Side-chain replacements in a nanobody designed against a bacterial 4a-hydroxytetrahydrobiopterin dehydratase

The target was 4a-hydroxytetrahydrobiopterin dehydratase from bacteria, or possibly one domain of it, with the sequence MEVIPIEQLENYLADMKHWFIEGSSITKNYVFPNFKDAISFVNKIADLAEKENHHPDIKIFNYRNVTISLSTHSAGGVTEKDINFAKSVDSLY

The starting nanobody, numbered sequentially like the target, was QVQLVESGGGLVQVGGSLRLSCVVSGSNFSRAIVGWYRQAPGKRREMVADITSEDIINYAGSVKGRFTISRDNAKKTSYLQMNNVKPEDTGVYYCRLMYLLSYWGQGTQVTVSS

All structures and changes in binding described here were predicted by computation, not measured.

The first mutant combined I to V at position 33, in CDR1, with S to D at position 53, in CDR2. The pair was predicted to be harmless, performing about as well as the starting design. V33 lay against target H18 as I33 had, and D53 took over the serine's hydrogen bond to that histidine. Binder T52 gained contact with H18 and binder N58 a hydrogen bond to target R64, while binder E54 lost its bond to H18. These shifts may have offset one another, and the starting design remained the incumbent.

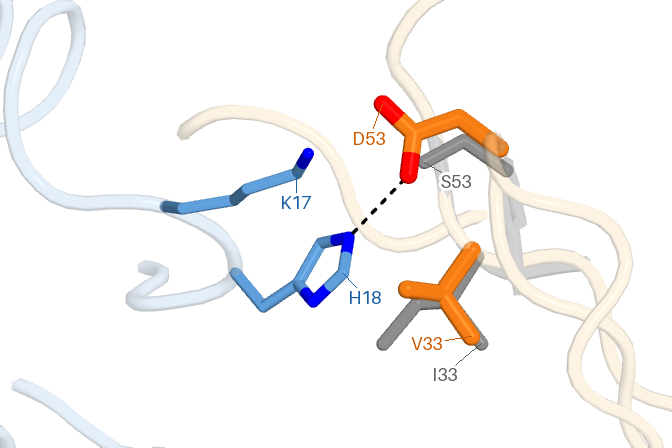
Close-up of I to V at position 33 and S to D at position 53, with old side chains in gray, new ones in orange and target K17 and H18 in blue. Dashes in these pictures mark polar contacts in a single prediction; some don't hold up in repeat predictions, and the text doesn't count them.

A replacement of N to I at position 58, in CDR2, underperformed in silico. The asparagine had hydrogen-bonded to target N65, whereas isoleucine, which has no polar side-chain atoms, rested against target V31, F61 and N65. Binder M47, T52 and I56 picked up contacts with target F61, H18 and V31, respectively, and binder S102 lost contact with target F20. The added packing apparently did not make up for what was lost, and the mutant was set aside.

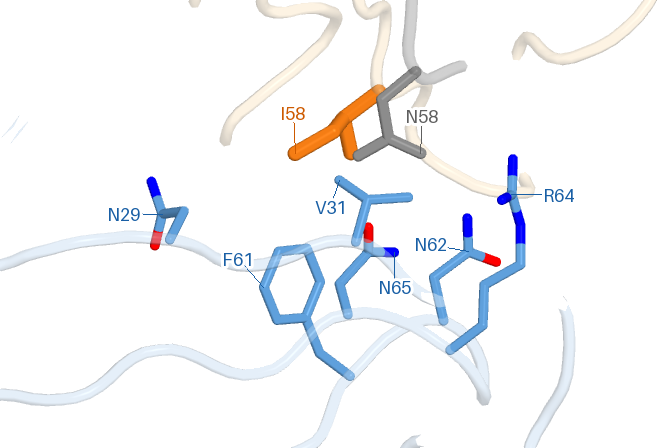
N to I at position 58, shown with target V31, F61, N65 and their neighbours.

Changing R to A at position 96, in CDR3, was predicted to be very harmful. The arginine had formed a salt bridge with target E22, and without it the nanobody could not be placed reliably on the target. Alanine has neither the reach nor the charge to engage a glutamate, so this ion pair probably helped to anchor the loop.

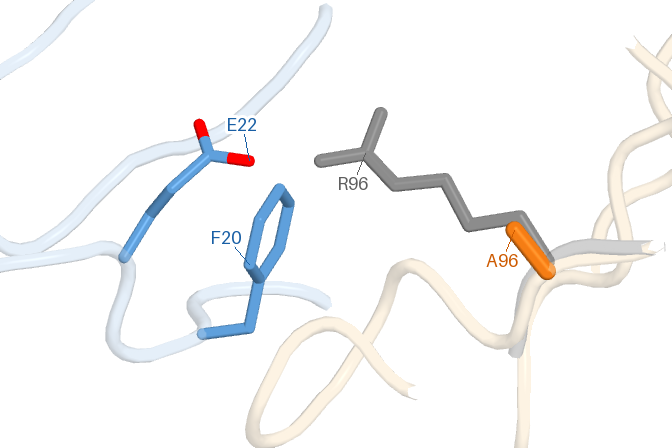
R to A at position 96, superimposed on the incumbent's pose beside target F20 and E22.

The mutant carrying Y to L at position 59, in CDR2, outperformed the incumbent in silico. Both residues hydrogen-bonded to target N62 through the backbone, a contact that needs no particular side chain. Elsewhere, framework residue M47 came to rest on target F61, and binder S53 lost its hydrogen bond to target H18. The smaller side chain may have let the nanobody settle differently, although the contacts offered no direct explanation. This mutant became the incumbent, and L59 was carried forward.

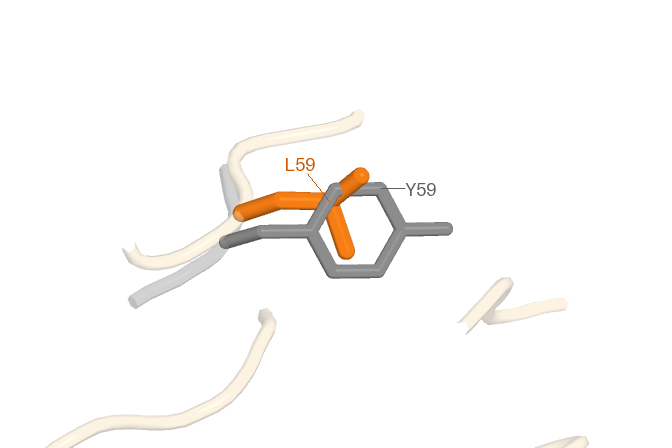
Y to L at position 59, with no target residue near enough to be drawn.

Together, S to A at position 53 and N to Y at position 58 underperformed by a wide margin in silico. In the incumbent, S53 only grazed target H18, while N58 lay against target V31 and hydrogen-bonded to N65. The mutant yielded no trustworthy model of the complex. A bulky tyrosine may have fitted poorly in the asparagine's place, but its effect could not be separated from that of the alanine.

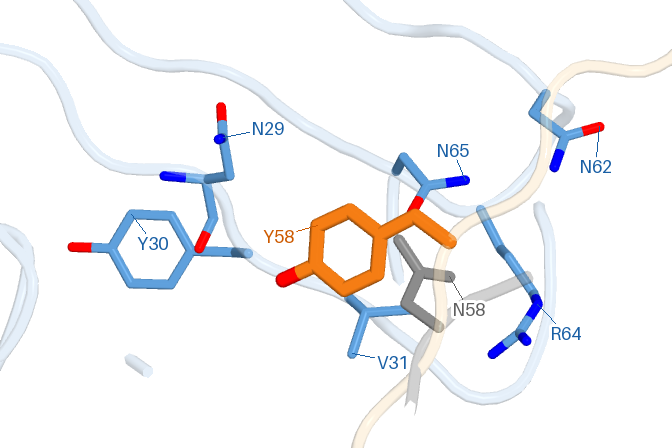
N to Y at position 58, near target N29, V31, N62, R64 and N65.

Pairing E to D at position 54, in CDR2, with N to D at position 58 was predicted to be harmful. The shorter D54 kept the salt bridge with target K17 but lost the glutamate's packing on that lysine and its hydrogen bond to target H18. D58 retained a hydrogen bond to target N65 and added one to N62, along with a salt bridge to R64, but no longer lay against V31. Binder T52 and S53 engaged H18, while binder M47 left target F61. The new polar contacts may have been worth less than the lost packing, since charged groups must shed water to form them. Neither replacement was kept.

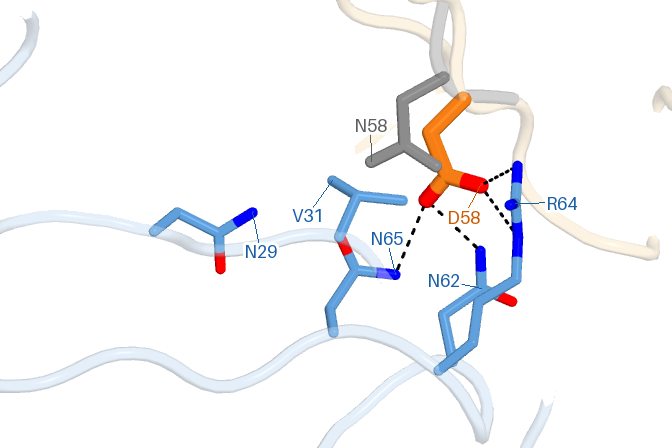
N to D at position 58, with target V31, N62, R64 and N65 around it.

On its own, S to Y at position 53 was predicted to be severely harmful. Where the serine had scarcely reached target H18, the tyrosine packed against it. Binder T52 also met H18, and binder S102 gained a main-chain hydrogen bond with target I21. These gains did not explain the outcome, though an aromatic ring may simply have been too large for this part of the loop.

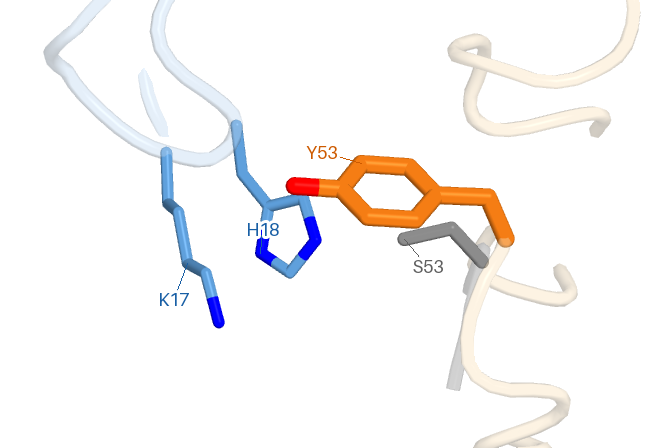
S to Y at position 53, next to target K17 and H18.

The neighbouring CDR2 replacement, T to Q at position 52, fell far short of the incumbent in silico. The threonine had made only glancing contact with target H18, yet the glutamine mutant had no dependable bound arrangement. So light a contact could hardly account for the result. The short, branched threonine may have supported the loop's shape, or there may have been no room for a longer side chain.

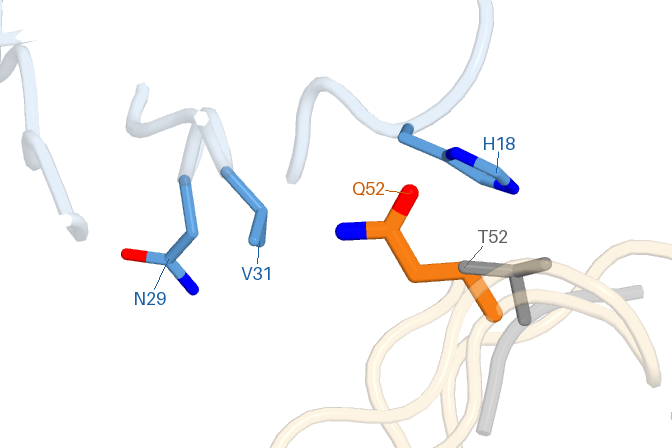
T to Q at position 52, in view of target H18, N29 and V31.

A mutant with D to G at position 55, in CDR2, and N to D at position 58 greatly underperformed in silico. D55 had made no consistent contact with the target, whereas N58 had engaged target V31 and N65. This time the position of the nanobody was left uncertain. Glycine may have loosened the loop, but aspartate at position 58 had also been part of an earlier unfavorable pair, and neither replacement was tested alone.

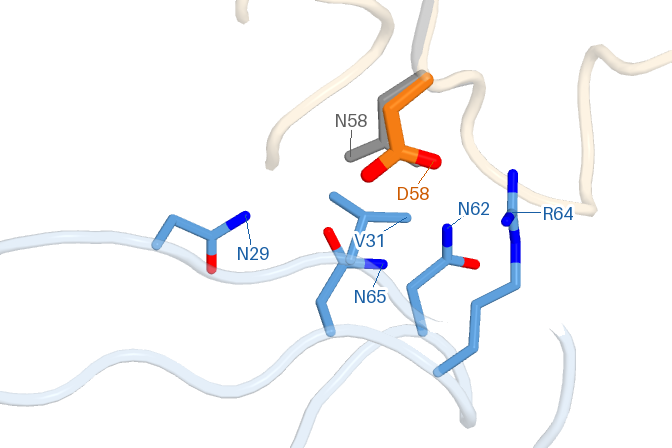
N to D at position 58, overlaid on the incumbent's pose near target V31, N62, R64 and N65.

The combination of E to V at position 54 and L to G at position 100, in CDR3, was predicted to do substantial harm. E54 had paired with the charge of target K17 and hydrogen-bonded to H18. L100 had leaned on E10 and L13 in a target helix while its main chain bonded to that of target I21, in a strand. No convincing complex emerged. Valine cannot form a salt bridge, and glycine offers no side chain for packing, so either loss could have been responsible.

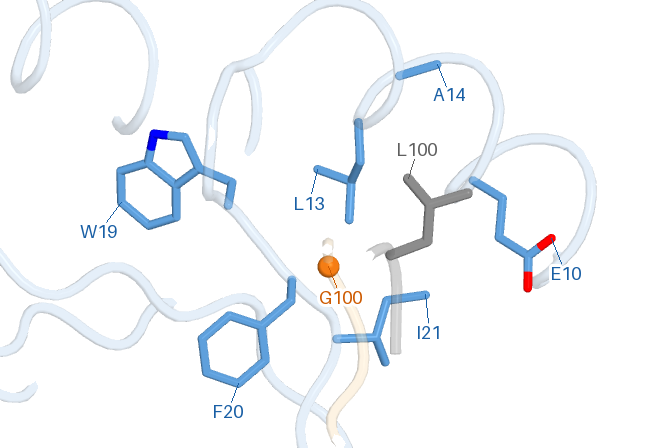
L to G at position 100, placed on the incumbent's pose with target E10, L13, A14 and I21.

With E to S at position 54 and N to S at position 58, the nanobody again underperformed heavily in silico. The original residues had held target K17 and H18 at one site and V31 and N65 at the other, and the mutant could not be positioned with confidence. Serine is polar but uncharged and short, and it was probably unable to stand in for one or both of them.

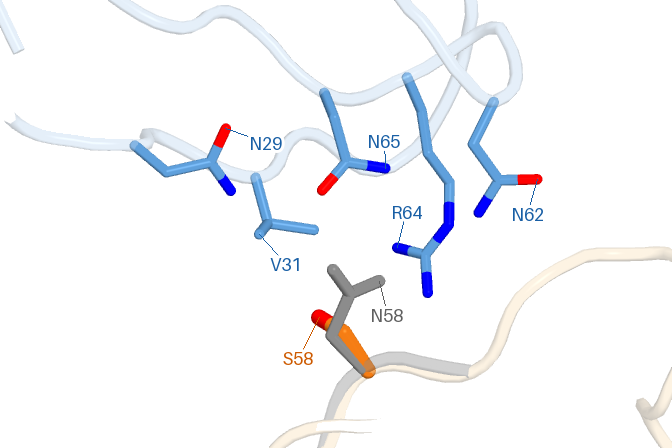
N to S at position 58, mapped onto the incumbent's pose beside target V31, R64 and N65.

Introducing L to M at position 59 alongside L to D at position 100 was predicted to be highly harmful, and left the binding mode unresolved. Methionine could in principle have kept the backbone bond from position 59 to target N62. Aspartate at position 100 would have put a negative charge beside acidic E10 and nonpolar L13 of the target, where leucine had packed. That made it the likelier cause, though the pairing prevented a firm assignment.

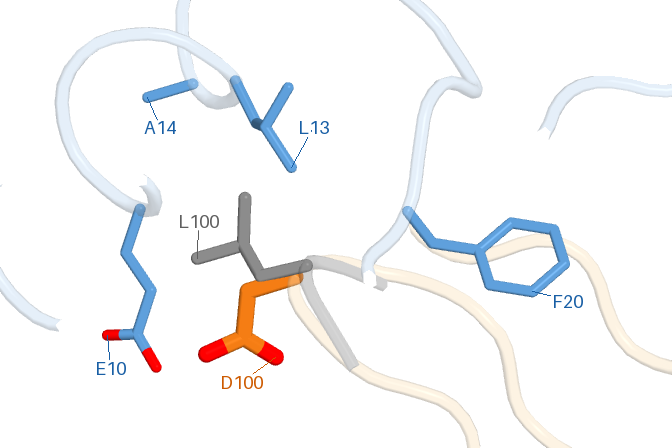
L to D at position 100, superimposed on the incumbent's pose near target E10, L13, A14 and F20.

Combining S to D at position 53 with L to I at position 100 was predicted to be helpful. D53 turned a marginal contact with target H18 into a hydrogen bond. As in the first mutant, binder T52 moved against H18 and binder E54 lost its bond to it. I100 preserved the main-chain bond to target I21 and the packing on E10 and L13, and also reached A14. The branched isoleucine may have fitted the helix better, but the gain could not be credited to either replacement alone. Both passed into the new incumbent.

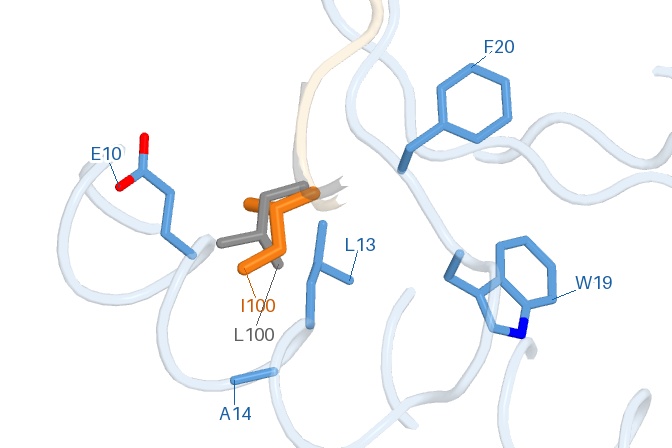
L to I at position 100, alongside target E10, L13, A14, W19 and F20.

The mutant bearing L to I at position 59 and R to I at position 96 lagged far behind the incumbent in silico. I59 kept the backbone hydrogen bond to target N62. R96 had both lain against target F20 and formed the salt bridge with E22, whereas I96 made no lasting contact, and binder S102 also came away from F20. Given the earlier alanine result, removal of the arginine was the more probable cause.

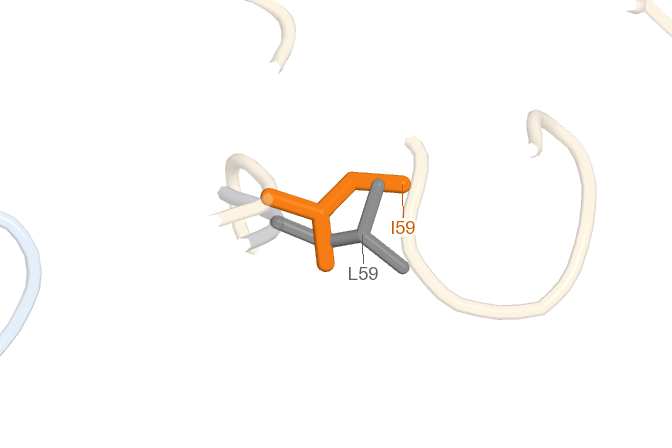
L to I at position 59, where no target residue lies close enough to appear.

Making E to Y at position 54 together with L to D at position 101, in CDR3, was predicted to be strongly harmful. E54 had supplied the salt bridge to target K17, and L101 had packed against target I21. The mutant gave no credible bound structure. Tyrosine removed the charge pairing, while aspartate would have set a carboxylate near nonpolar I21 and acidic E10 of the target, and either could have been costly.

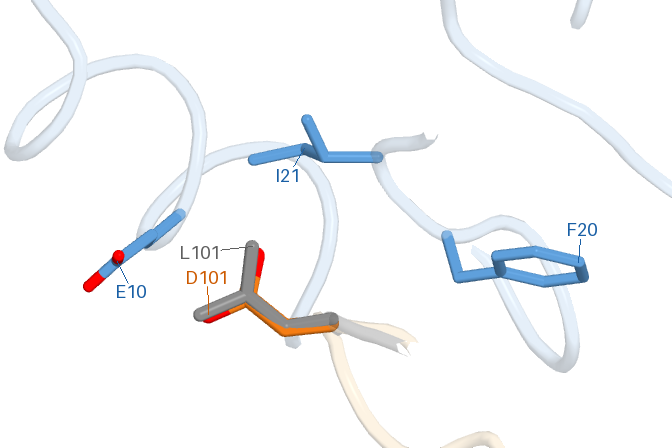
L to D at position 101, overlaid on the incumbent's pose with target E10, F20 and I21.

A single replacement of L to H at position 101 outperformed the incumbent in silico. The histidine kept the leucine's contact with target I21, and it also packed against target E10 and hydrogen-bonded to it. An imidazole offers both a flat packing surface and a hydrogen-bond donor, which plausibly suited a site bordered by an aliphatic residue and an acid. This mutant became the incumbent.

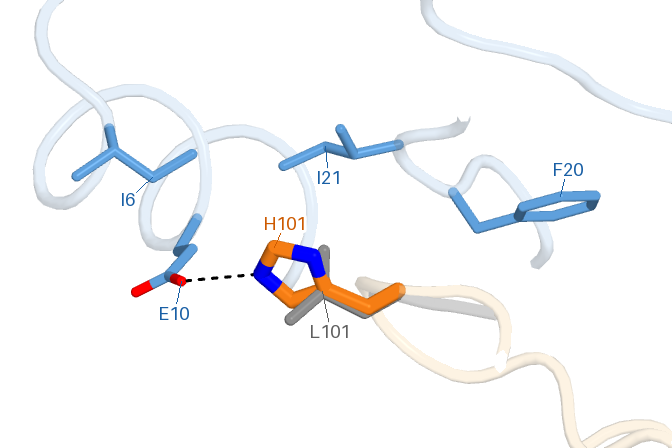
L to H at position 101, shown with target I6, E10, F20 and I21.

The best design overall thus carried S to D at position 53, Y to L at position 59, L to I at position 100 and L to H at position 101. It far outperformed the starting nanobody in silico, and its interface was modelled with confidence. Its sequence was QVQLVESGGGLVQVGGSLRLSCVVSGSNFSRAIVGWYRQAPGKRREMVADITDEDIINLAGSVKGRFTISRDNAKKTSYLQMNNVKPEDTGVYYCRLMYIHSYWGQGTQVTVSS

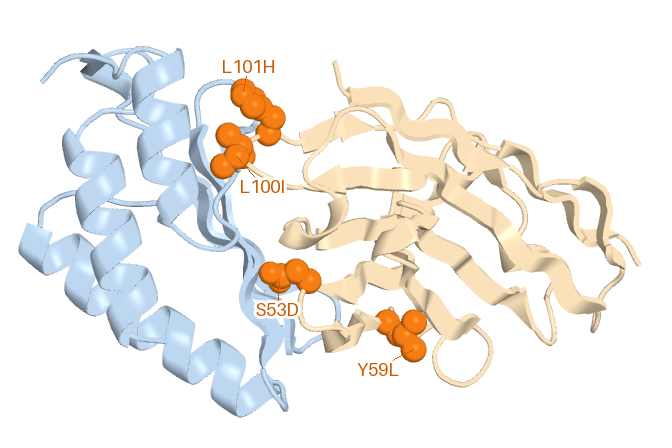
The whole complex, with the target in pale blue, the nanobody in pale orange and side chains that differ from the start as orange spheres.

Overall, the predictions favored a CDR3 that gripped the target's F20 to E22 strand and the adjacent helix. This meant arginine at position 96 for target E22, with M98 and S102 also lying on target F20. It also meant an aliphatic residue at position 100, isoleucine in the best design, against target E10, L13 and A14, and histidine at position 101 for target E10 and I21. In CDR2, they favored compact T52 and D53 beside target H18, which binder I33 also contacted, along with glutamate at position 54 for target K17 and asparagine at position 58 for target V31 and N65. Leucine was preferred to tyrosine at position 59, whose contact with target N62 came from the backbone.

The predictions argued against removing R96, placing glutamine at position 52 or tyrosine at position 53, and trading N58 for isoleucine. Other replacements at positions 54 and 58, glycine at position 100, and aspartate at position 100 or 101 were also disfavored, although these were tested only in pairs. Extra contacts alone did not ensure stronger predicted binding.